A lysine in a loop of the target, a CBS domain protein from Pseudonocardiaceae, stands out at this site: the starting nanobody meets both its backbone and its charged side chain. All structures and binding outcomes here are computed, and none is measured in an assay.

Target sequence: MSTRSPSPVETATAHLSRRRTVGQVMRPPATIEPEAHLAAAAYMIEHLHDPALVVVDDDTREPVAMITAAEITRAVAHGRSPEDTRVSQVVTAKPVTVRADAVAEDAARLMLSHGIRHLPVVEGRRLVGMVELADLCRMSFAP

Starting nanobody: QVQLVESGGGLVQPGRSLRLSCAASGYDISDYSVAWYRQAPGKQRELVASIYLLDYTDYADSVKGRFTISRDNGKNTVYLQMNSLKPEDTAVYYCNVGASDYWGQGTQVTVSS

Predicted starting complex, target first:
Amino acid sequence: MSTRSPSPVETATAHLSRRRTVGQVMRPPATIEPEAHLAAAAYMIEHLHDPALVVVDDDTREPVAMITAAEITRAVAHGRSPEDTRVSQVVTAKPVTVRADAVAEDAARLMLSHGIRHLPVVEGRRLVGMVELADLCRMSFAP
Amino acid sequence: QVQLVESGGGLVQPGRSLRLSCAASGYDISDYSVAWYRQAPGKQRELVASIYLLDYTDYADSVKGRFTISRDNGKNTVYLQMNSLKPEDTAVYYCNVGASDYWGQGTQVTVSS
């Protein structure tokens, strides 16, 4: 009994059951208000493991934008002062999002097709997490 | 594919009004910030007015109190209402969606006495 190899059907079933969802691999989101100064966003990004913040509407808790070091760098390059500039003034588009019950590989494909590395994770319209492309890659190489 | 049409320019006398339109097709303009720029001959393009993702607005000092940016999501359009026009407002006006590198043909506004 203990030495019997699994059948092809048992092996295929085990493979399918190992597909992970976005919800299983996501991290808690770091958030920031649209009215916050860019200097505050820079401070938070410096202290995060993955320096991306989700801009959240306080009333709905819906993700309205993403801000990363790239947005801050661009603002400074264009002569904006981080102490006098608000997050809402440098973010320009609603983010692409992904559902928590989506397959993690599909989220990676979505990121690649949009040229992005961070996705807010939602249940309905409510922000529940964040995934980063590097996290998905690390999982593919985990022992 | 981004599609964007500026319209509503023309020749007007000082003190009159114009309303410019920025109409999008193929995407939902409410998902983006939108800004109006203008460029007079021989000058650099300058920011005139912005409407952000939560409908906050911001204006260049030279147009505050005279110009109003707004959006109509039902028509997928952003407007610039320009009141009390001055000769200094003469320029080609462009709208820019999402701070993109795409620039359309613009719409000419000429204020002449």
């Amino acid at each position: 009994m203990s030495t019997r190899s699994p059948s092809p059907v048992e092996t295929a079933t085990a493979h399918l059951s190992r597909r992970r969802t976005v919800g299983q691999v996501m991290r808690p989101p770091a958030t920031i208000e649209p009215e916050a100064h860019l200097a505050a966003a820079a401070y938070m990004i410096e202290h995060l493991h993955d320096p991306a913040l989700v801009v959240v509407d306080d009333d709905t808790r819906e993700p309205v934008a993403m801000i990363t070091a790239a947005e801050i760098t661009r603002a400074v390059a264009h002569g904006r002062s981080p102490e006098d500039t608000r997050v809402s003034q440098v973010v320009t588009a609603k983010p692409v999002t992904v559902r928590a019950d989506a397959v993690a590989e599909d989220a990676a494909r979505l990121m690649l097709s949009h040229g992005i590395r961070h996705l807010p994770v939602v249940e309905g319209r409510r922000l529940v997490g964040m995934v980063e492309l590097a996290d998905l890659c690390r999982m593919s190489f985990a022992p | 594919q981004v599609q964007l049409v500026e319209s509503g320019g023309g020749l007007v006398q000082p003190g009159r009004s114009l309303r410019l339109s920025c109409a999008a097709s193929g995407y939902d303009i409410s998902d983006y910030s939108v800004a109006w720029y203008r460029q007079a001959p021989g000058k650099q393009r300058e920011l005139v007015a912005s409407i952000y993702l939560l409908d906050y607005t911001d204006y260049a000092d030279s147009v505050k109190g005279r110009f109003t940016i707004s959006r109509d999501n039902g028509k997928n359009t952003v407007y610039l209402q320009m009141n009390s026009l001055k000769p200094e407002d003469t320029a080609v006006y462009y709208c820019n969606v999402g701070a993109s590198d795409y620039w359309g043909q613009g719409t000419q506004v000429t204020v002449s006495s």

Numbering runs sequentially along each chain, not by an antibody scheme. Mutations are always in the binder, and each mutant is built on and compared with the current lead, initially the starting nanobody.

## Mutant 1: Y52F+L54I

In CDR2, Y52 rests against target S88 and Q89, and L54 against target P34 and V64. For this variant, the interface is predicted to be far weaker. No reliable pose emerges, so the lost hydroxyl and the shifted branch cannot be judged separately.

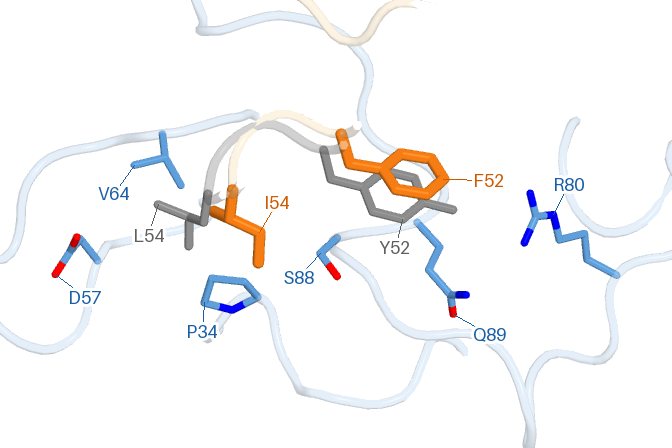
Y52F+L54I near target P34, V64, S88 and Q89, with old side chains gray, new ones orange and target residues blue. Each close-up shows one of several predicted models, with close polar atoms joined by dashes; a bond that most other predictions lack is treated as absent in the text.

## Mutant 2: D31T+L53D

D31 in CDR1 forms a salt bridge and a backbone hydrogen bond with target K94, while L53 in CDR2 lies against target V91 and A93. The mutant should bind less avidly than the current lead. Its placement is uncertain. Removing a charge beside lysine and adding one beside nonpolar residues could each be costly.

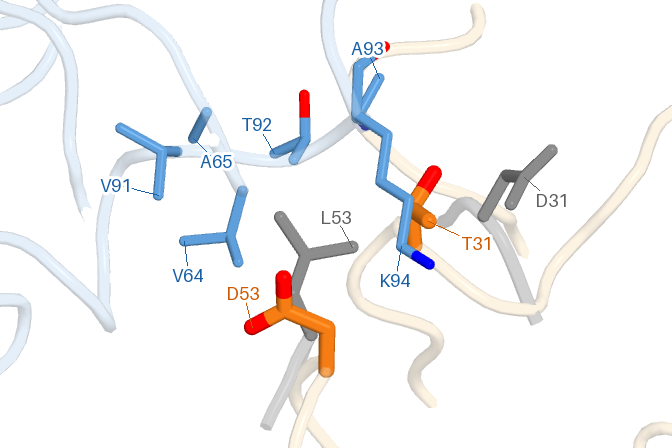
D31T+L53D laid onto the earlier pose, with target V91, A93 and K94.

## Mutant 3: D31E

This mutation lengthens the acid paired with target K94 by one methylene. In the prediction, it greatly weakens the interaction. No dependable pose remains even though the charge is kept, suggesting that aspartate's shorter reach matters.

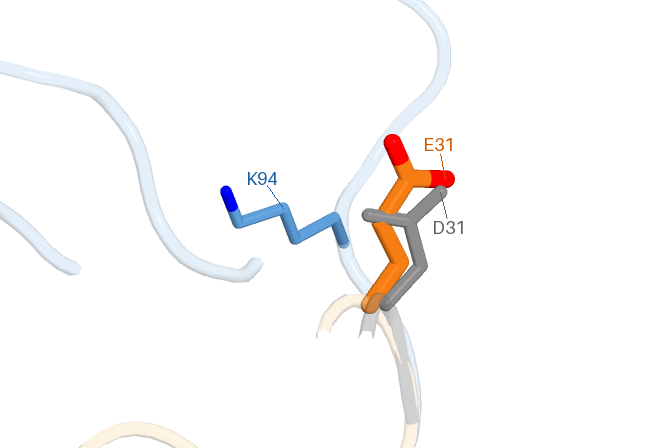
D31E beside target K94.

## Mutant 4: S30R+S33I

In CDR1, S30 only grazes target K94, while S33 touches target T92 and shares a backbone hydrogen bond with it. The computed effect is strongly unfavorable for binding. The model cannot settle on a pose. Arginine may repel the lysine, or isoleucine may crowd the backbone pairing.

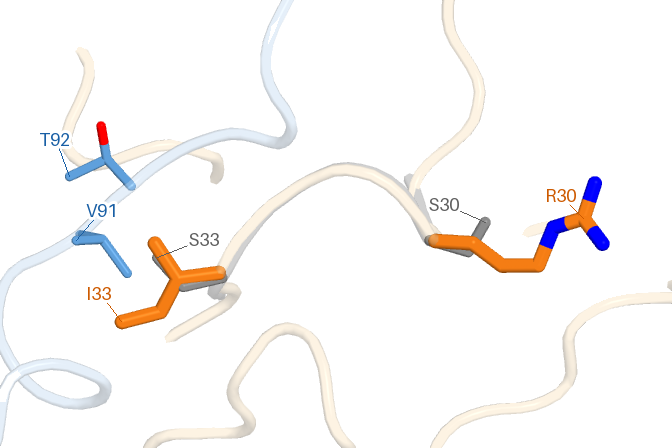
S30R+S33I with target V91 and T92.

## Mutant 5: D31N+S33R

D31 and S33 supply CDR1's backbone hydrogen bonds, to target K94 and T92 respectively. All told, the variant is expected to bind much more weakly. It finds no convincing placement. Asparagine cannot form the salt bridge and arginine adds bulk near the target backbone, so either could be responsible.

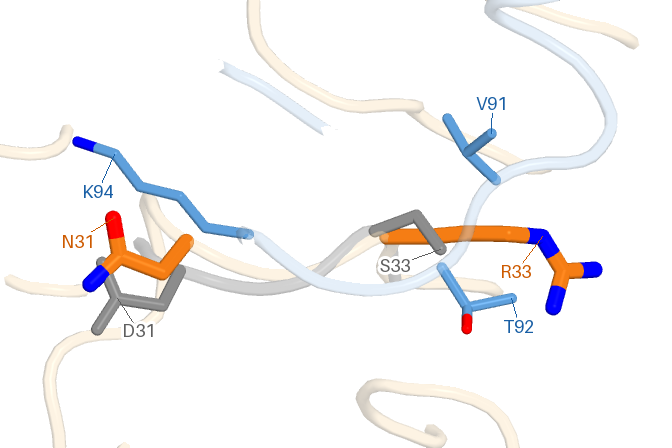
D31N+S33R with target V91, T92 and K94.

## Mutant 6: Y56K

Y56 in CDR2 leans on target E35 and hydrogen bonds to it. The mutation is predicted to enhance affinity, and it joins the current lead. Lysine might suit a nearby glutamate, but K56 makes no consistent target contact, so the contacts leave this gain unexplained.

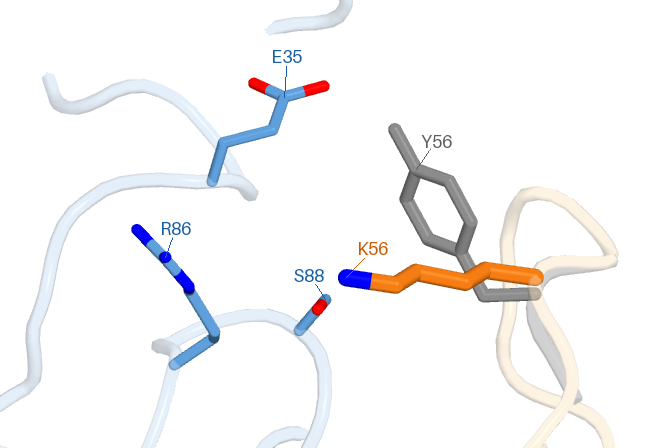
Y56K with target E35, R86 and S88.

## Mutant 7: L54F+D58I

In CDR2, L54 now sits against target P34, D57 and V64, and D58 hydrogen bonds to target Q89. The modelled interface binds far worse with this pair. No trustworthy pose results. Phenylalanine may be too large for the leucine's space, and isoleucine cannot supply the side-chain hydrogen bond.

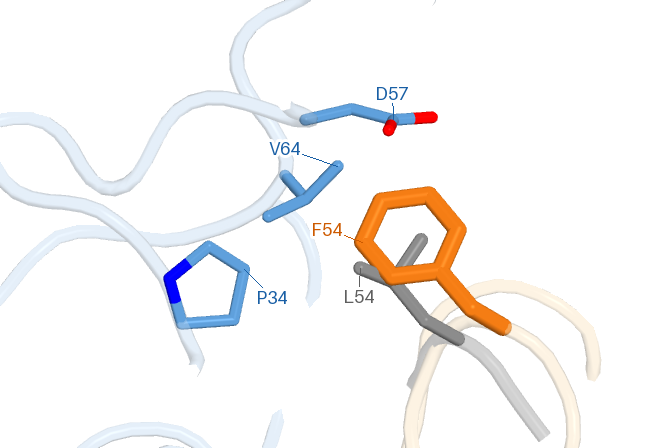
L54F laid onto the earlier pose, with target P34, D57 and V64.

## Mutant 8: Y32A

The CDR1 residue Y32 lies against target A93. This mutant should bind much less avidly than the current lead. Its position on the target is unresolved. The ring probably provides surface or loop support that a methyl group cannot.

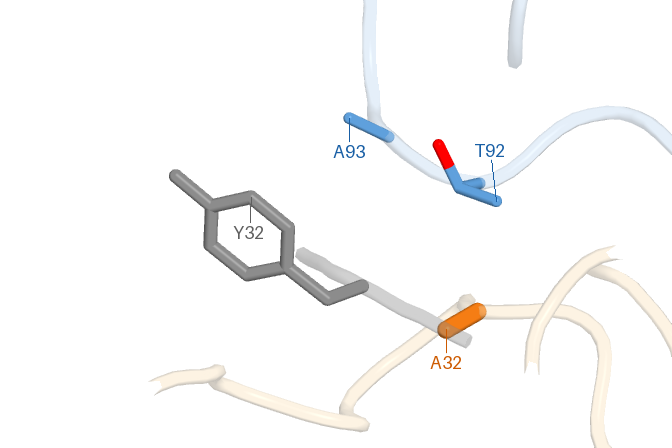
Y32A with target T92 and A93.

## Mutant 9: L53M

L53 nestles against the target loop at V91, T92 and A93. Methionine here is predicted to weaken the interaction sharply. No firm pose appears. Both residues are hydrophobic, so leucine's compact, branched shape is likely what fits.

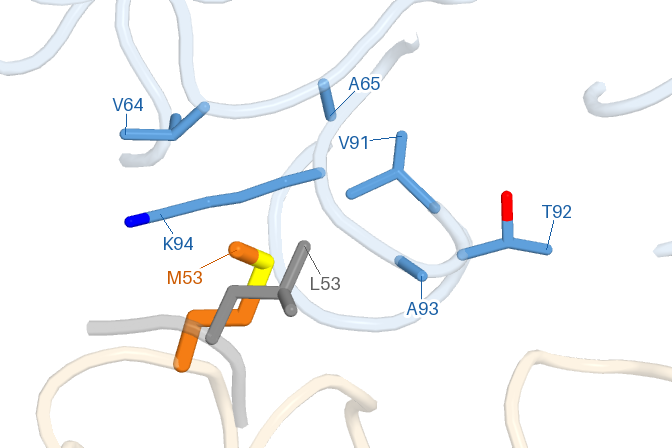
L53M with target V91, T92 and A93.

## Mutant 10: Y32N+L53S

Y32 touches target A93, and L53 covers target V91 through A93. The predicted effect on binding is highly unfavorable. Again the placement is unreliable. Two small polar residues probably leave this loop poorly covered, though their separate costs are unknown.

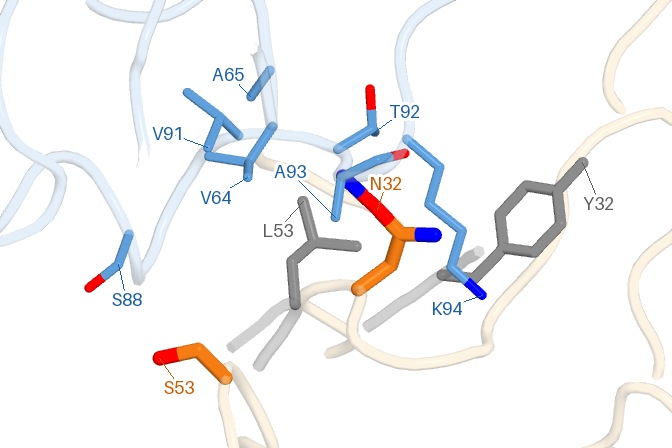
Y32N+L53S with target V91, T92 and A93.

## Mutant 11: Y52D

The Y52 ring contacts target S88 and Q89, both in a helix. Overall, the variant is computed to bind far more strongly, and it becomes the current lead. D52 keeps both contacts, adds a hydrogen bond to target S88 and forms a salt bridge with target R86. A short acid likely suits this polar, positively charged patch better than a ring.

The pose also shifts. Binder D31 moves its backbone hydrogen bond from target K94 to A93, and binder Y32 moves from target A93 to T92. Binder S33 trades its backbone pairing with target T92 for a hydrogen bond to the backbone of target Q89.

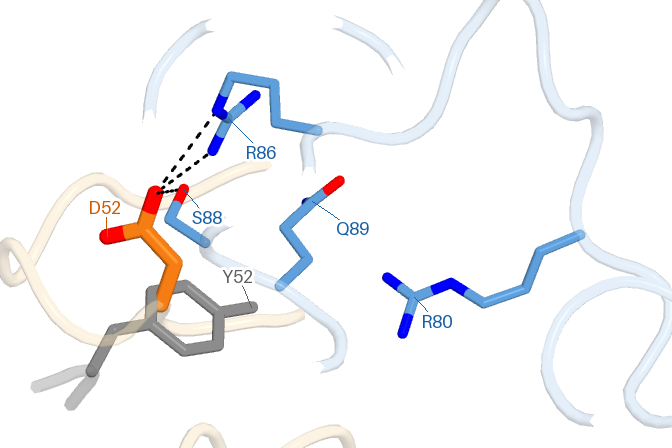
Y52D with target R80, R86, S88 and Q89.

## Mutant 12: S30D+S33P

S30 has no lasting target contact, while S33 touches target Q89 and hydrogen bonds to its backbone. The pair is predicted to be affinity-enhancing, and both mutations enter the current lead. P33 gives up the hydrogen bond but fits against target Q89, V90 and V91, and D30 makes no regular contact. A compact nonpolar ring plausibly suits the valines in the shifted pose, but neither mutation is tested alone.

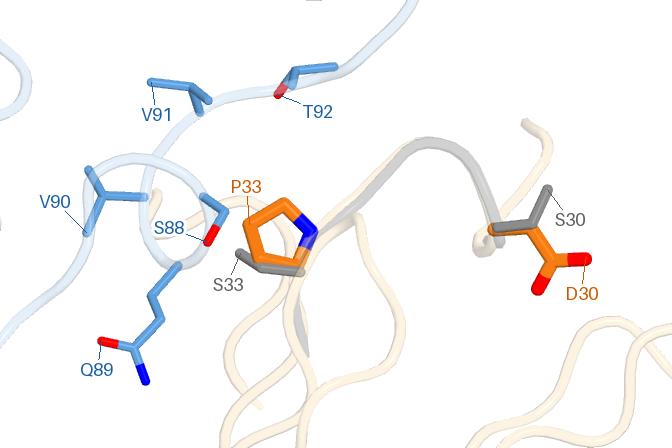
S30D+S33P with target Q89, V90 and V91.

## Mutant 13: K56N

K56 now lies against target R86, despite their like charges. With asparagine, the interface is predicted to bind worse. N56 has no stable target contact. Binder D52 also loses its salt bridge to target R86, binder D58 its hydrogen bond to target Q89, and binder D101 its packing against target R74. Lysine may help organize the neighboring acids.

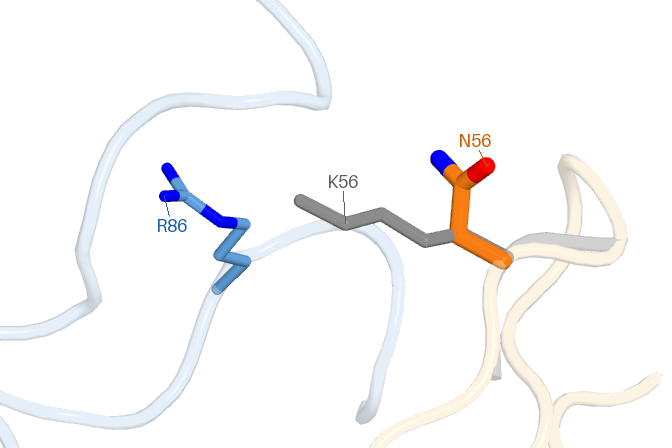
K56N beside target R86.

## Mutant 14: L54S+D101G

L54 contacts target P34 and E35, and D101 in CDR3 forms a salt bridge with target R74, on a helix. The mutant should bind far less avidly than the current lead. S54 loses steady contact and G101 merely brushes the arginine, although the backbone of binder A99 gains a hydrogen bond to it. Lost packing and lost charge pairing may both contribute.

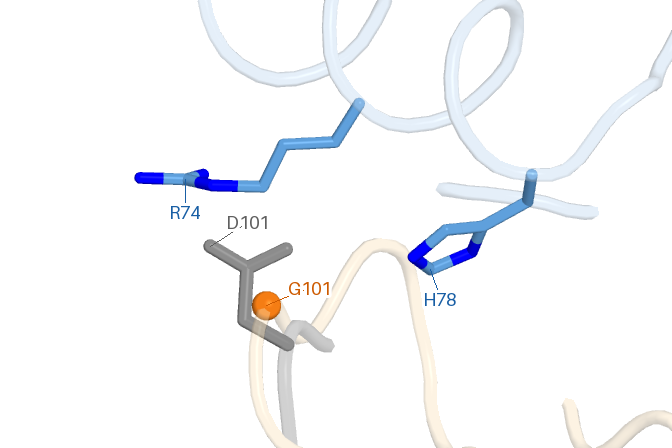
D101G with target R74 and H78.

## Mutant 15: D101Y

D101 both rests on target R74 and pairs with its charge. Tyrosine is expected to weaken the interaction. Y101 still lies against the arginine, and the backbone of binder A99 gains a hydrogen bond to it, but the salt bridge is gone. The negative charge appears to be worth more than these replacements.

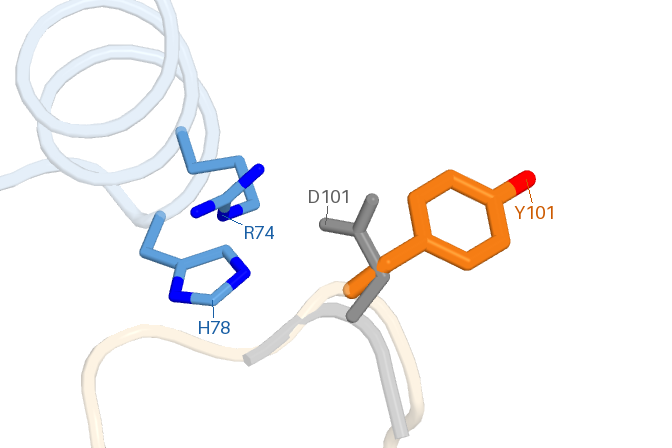
D101Y with target R74 and H78.

## Mutant 16: A99T

A99 in CDR3 sits against target V90. The modelled effect is unfavorable for binding. T99 keeps that contact, hydrogen bonds to the valine's backbone and reaches target R74, but binder D101 no longer packs against that arginine. The larger residue may disturb its neighbor enough to outweigh the new contacts.

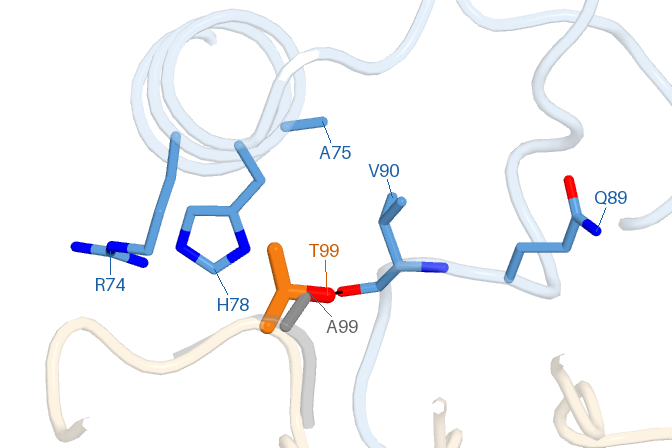
A99T with target R74, V90 and H78.

## What the target favors

The best design is mutant 12, carrying S30D+S33P+Y52D+Y56K. It has a confidently modelled interface and is predicted to bind far better than the starting nanobody.

Final sequence: QVQLVESGGGLVQPGRSLRLSCAASGYDIDDYPVAWYRQAPGKQRELVASIDLLDKTDYADSVKGRFTISRDNGKNTVYLQMNSLKPEDTAVYYCNVGASDYWGQGTQVTVSS

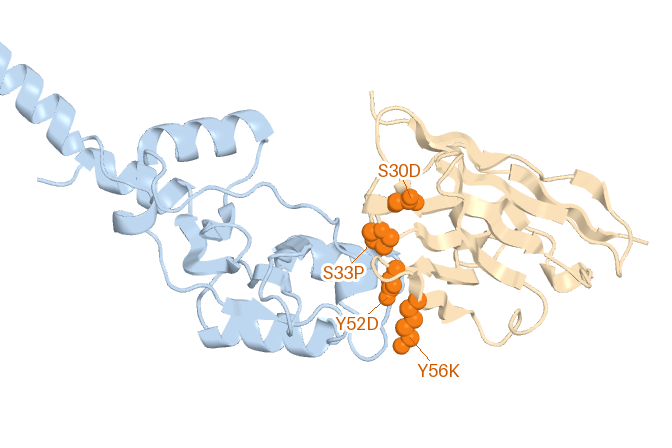
The final complex, with the target pale blue, the binder pale orange and side chains that differ from the start as orange spheres.

The predictions favor aspartates facing the target's positive charges: binder D31 at K94, D52 and D58 at R86, and D101 at R74. D52 brings the one large gain, and it and D58 also hydrogen bond to target S88 and Q89, respectively. Lysine is preferred over tyrosine or asparagine at binder position 56, for reasons that remain unclear.

Between these charges, the models favor closely fitted side chains: binder L53 along target V91 to A93, Y32 on T92, and the small A99 on V90. Binder P33 on the valines and L54 at target P34 also appear to fit, though those positions are changed only in pairs. In the framework, binder Y37 and W103 touch target H78 and binder L47 touches target R80, all untested by mutation.

The predictions argue against lengthening binder D31, removing the charge at 101, trimming Y32 or enlarging A99. Even conservative swaps such as D31E and L53M carry large predicted costs, though both are tested only before the pose shifts.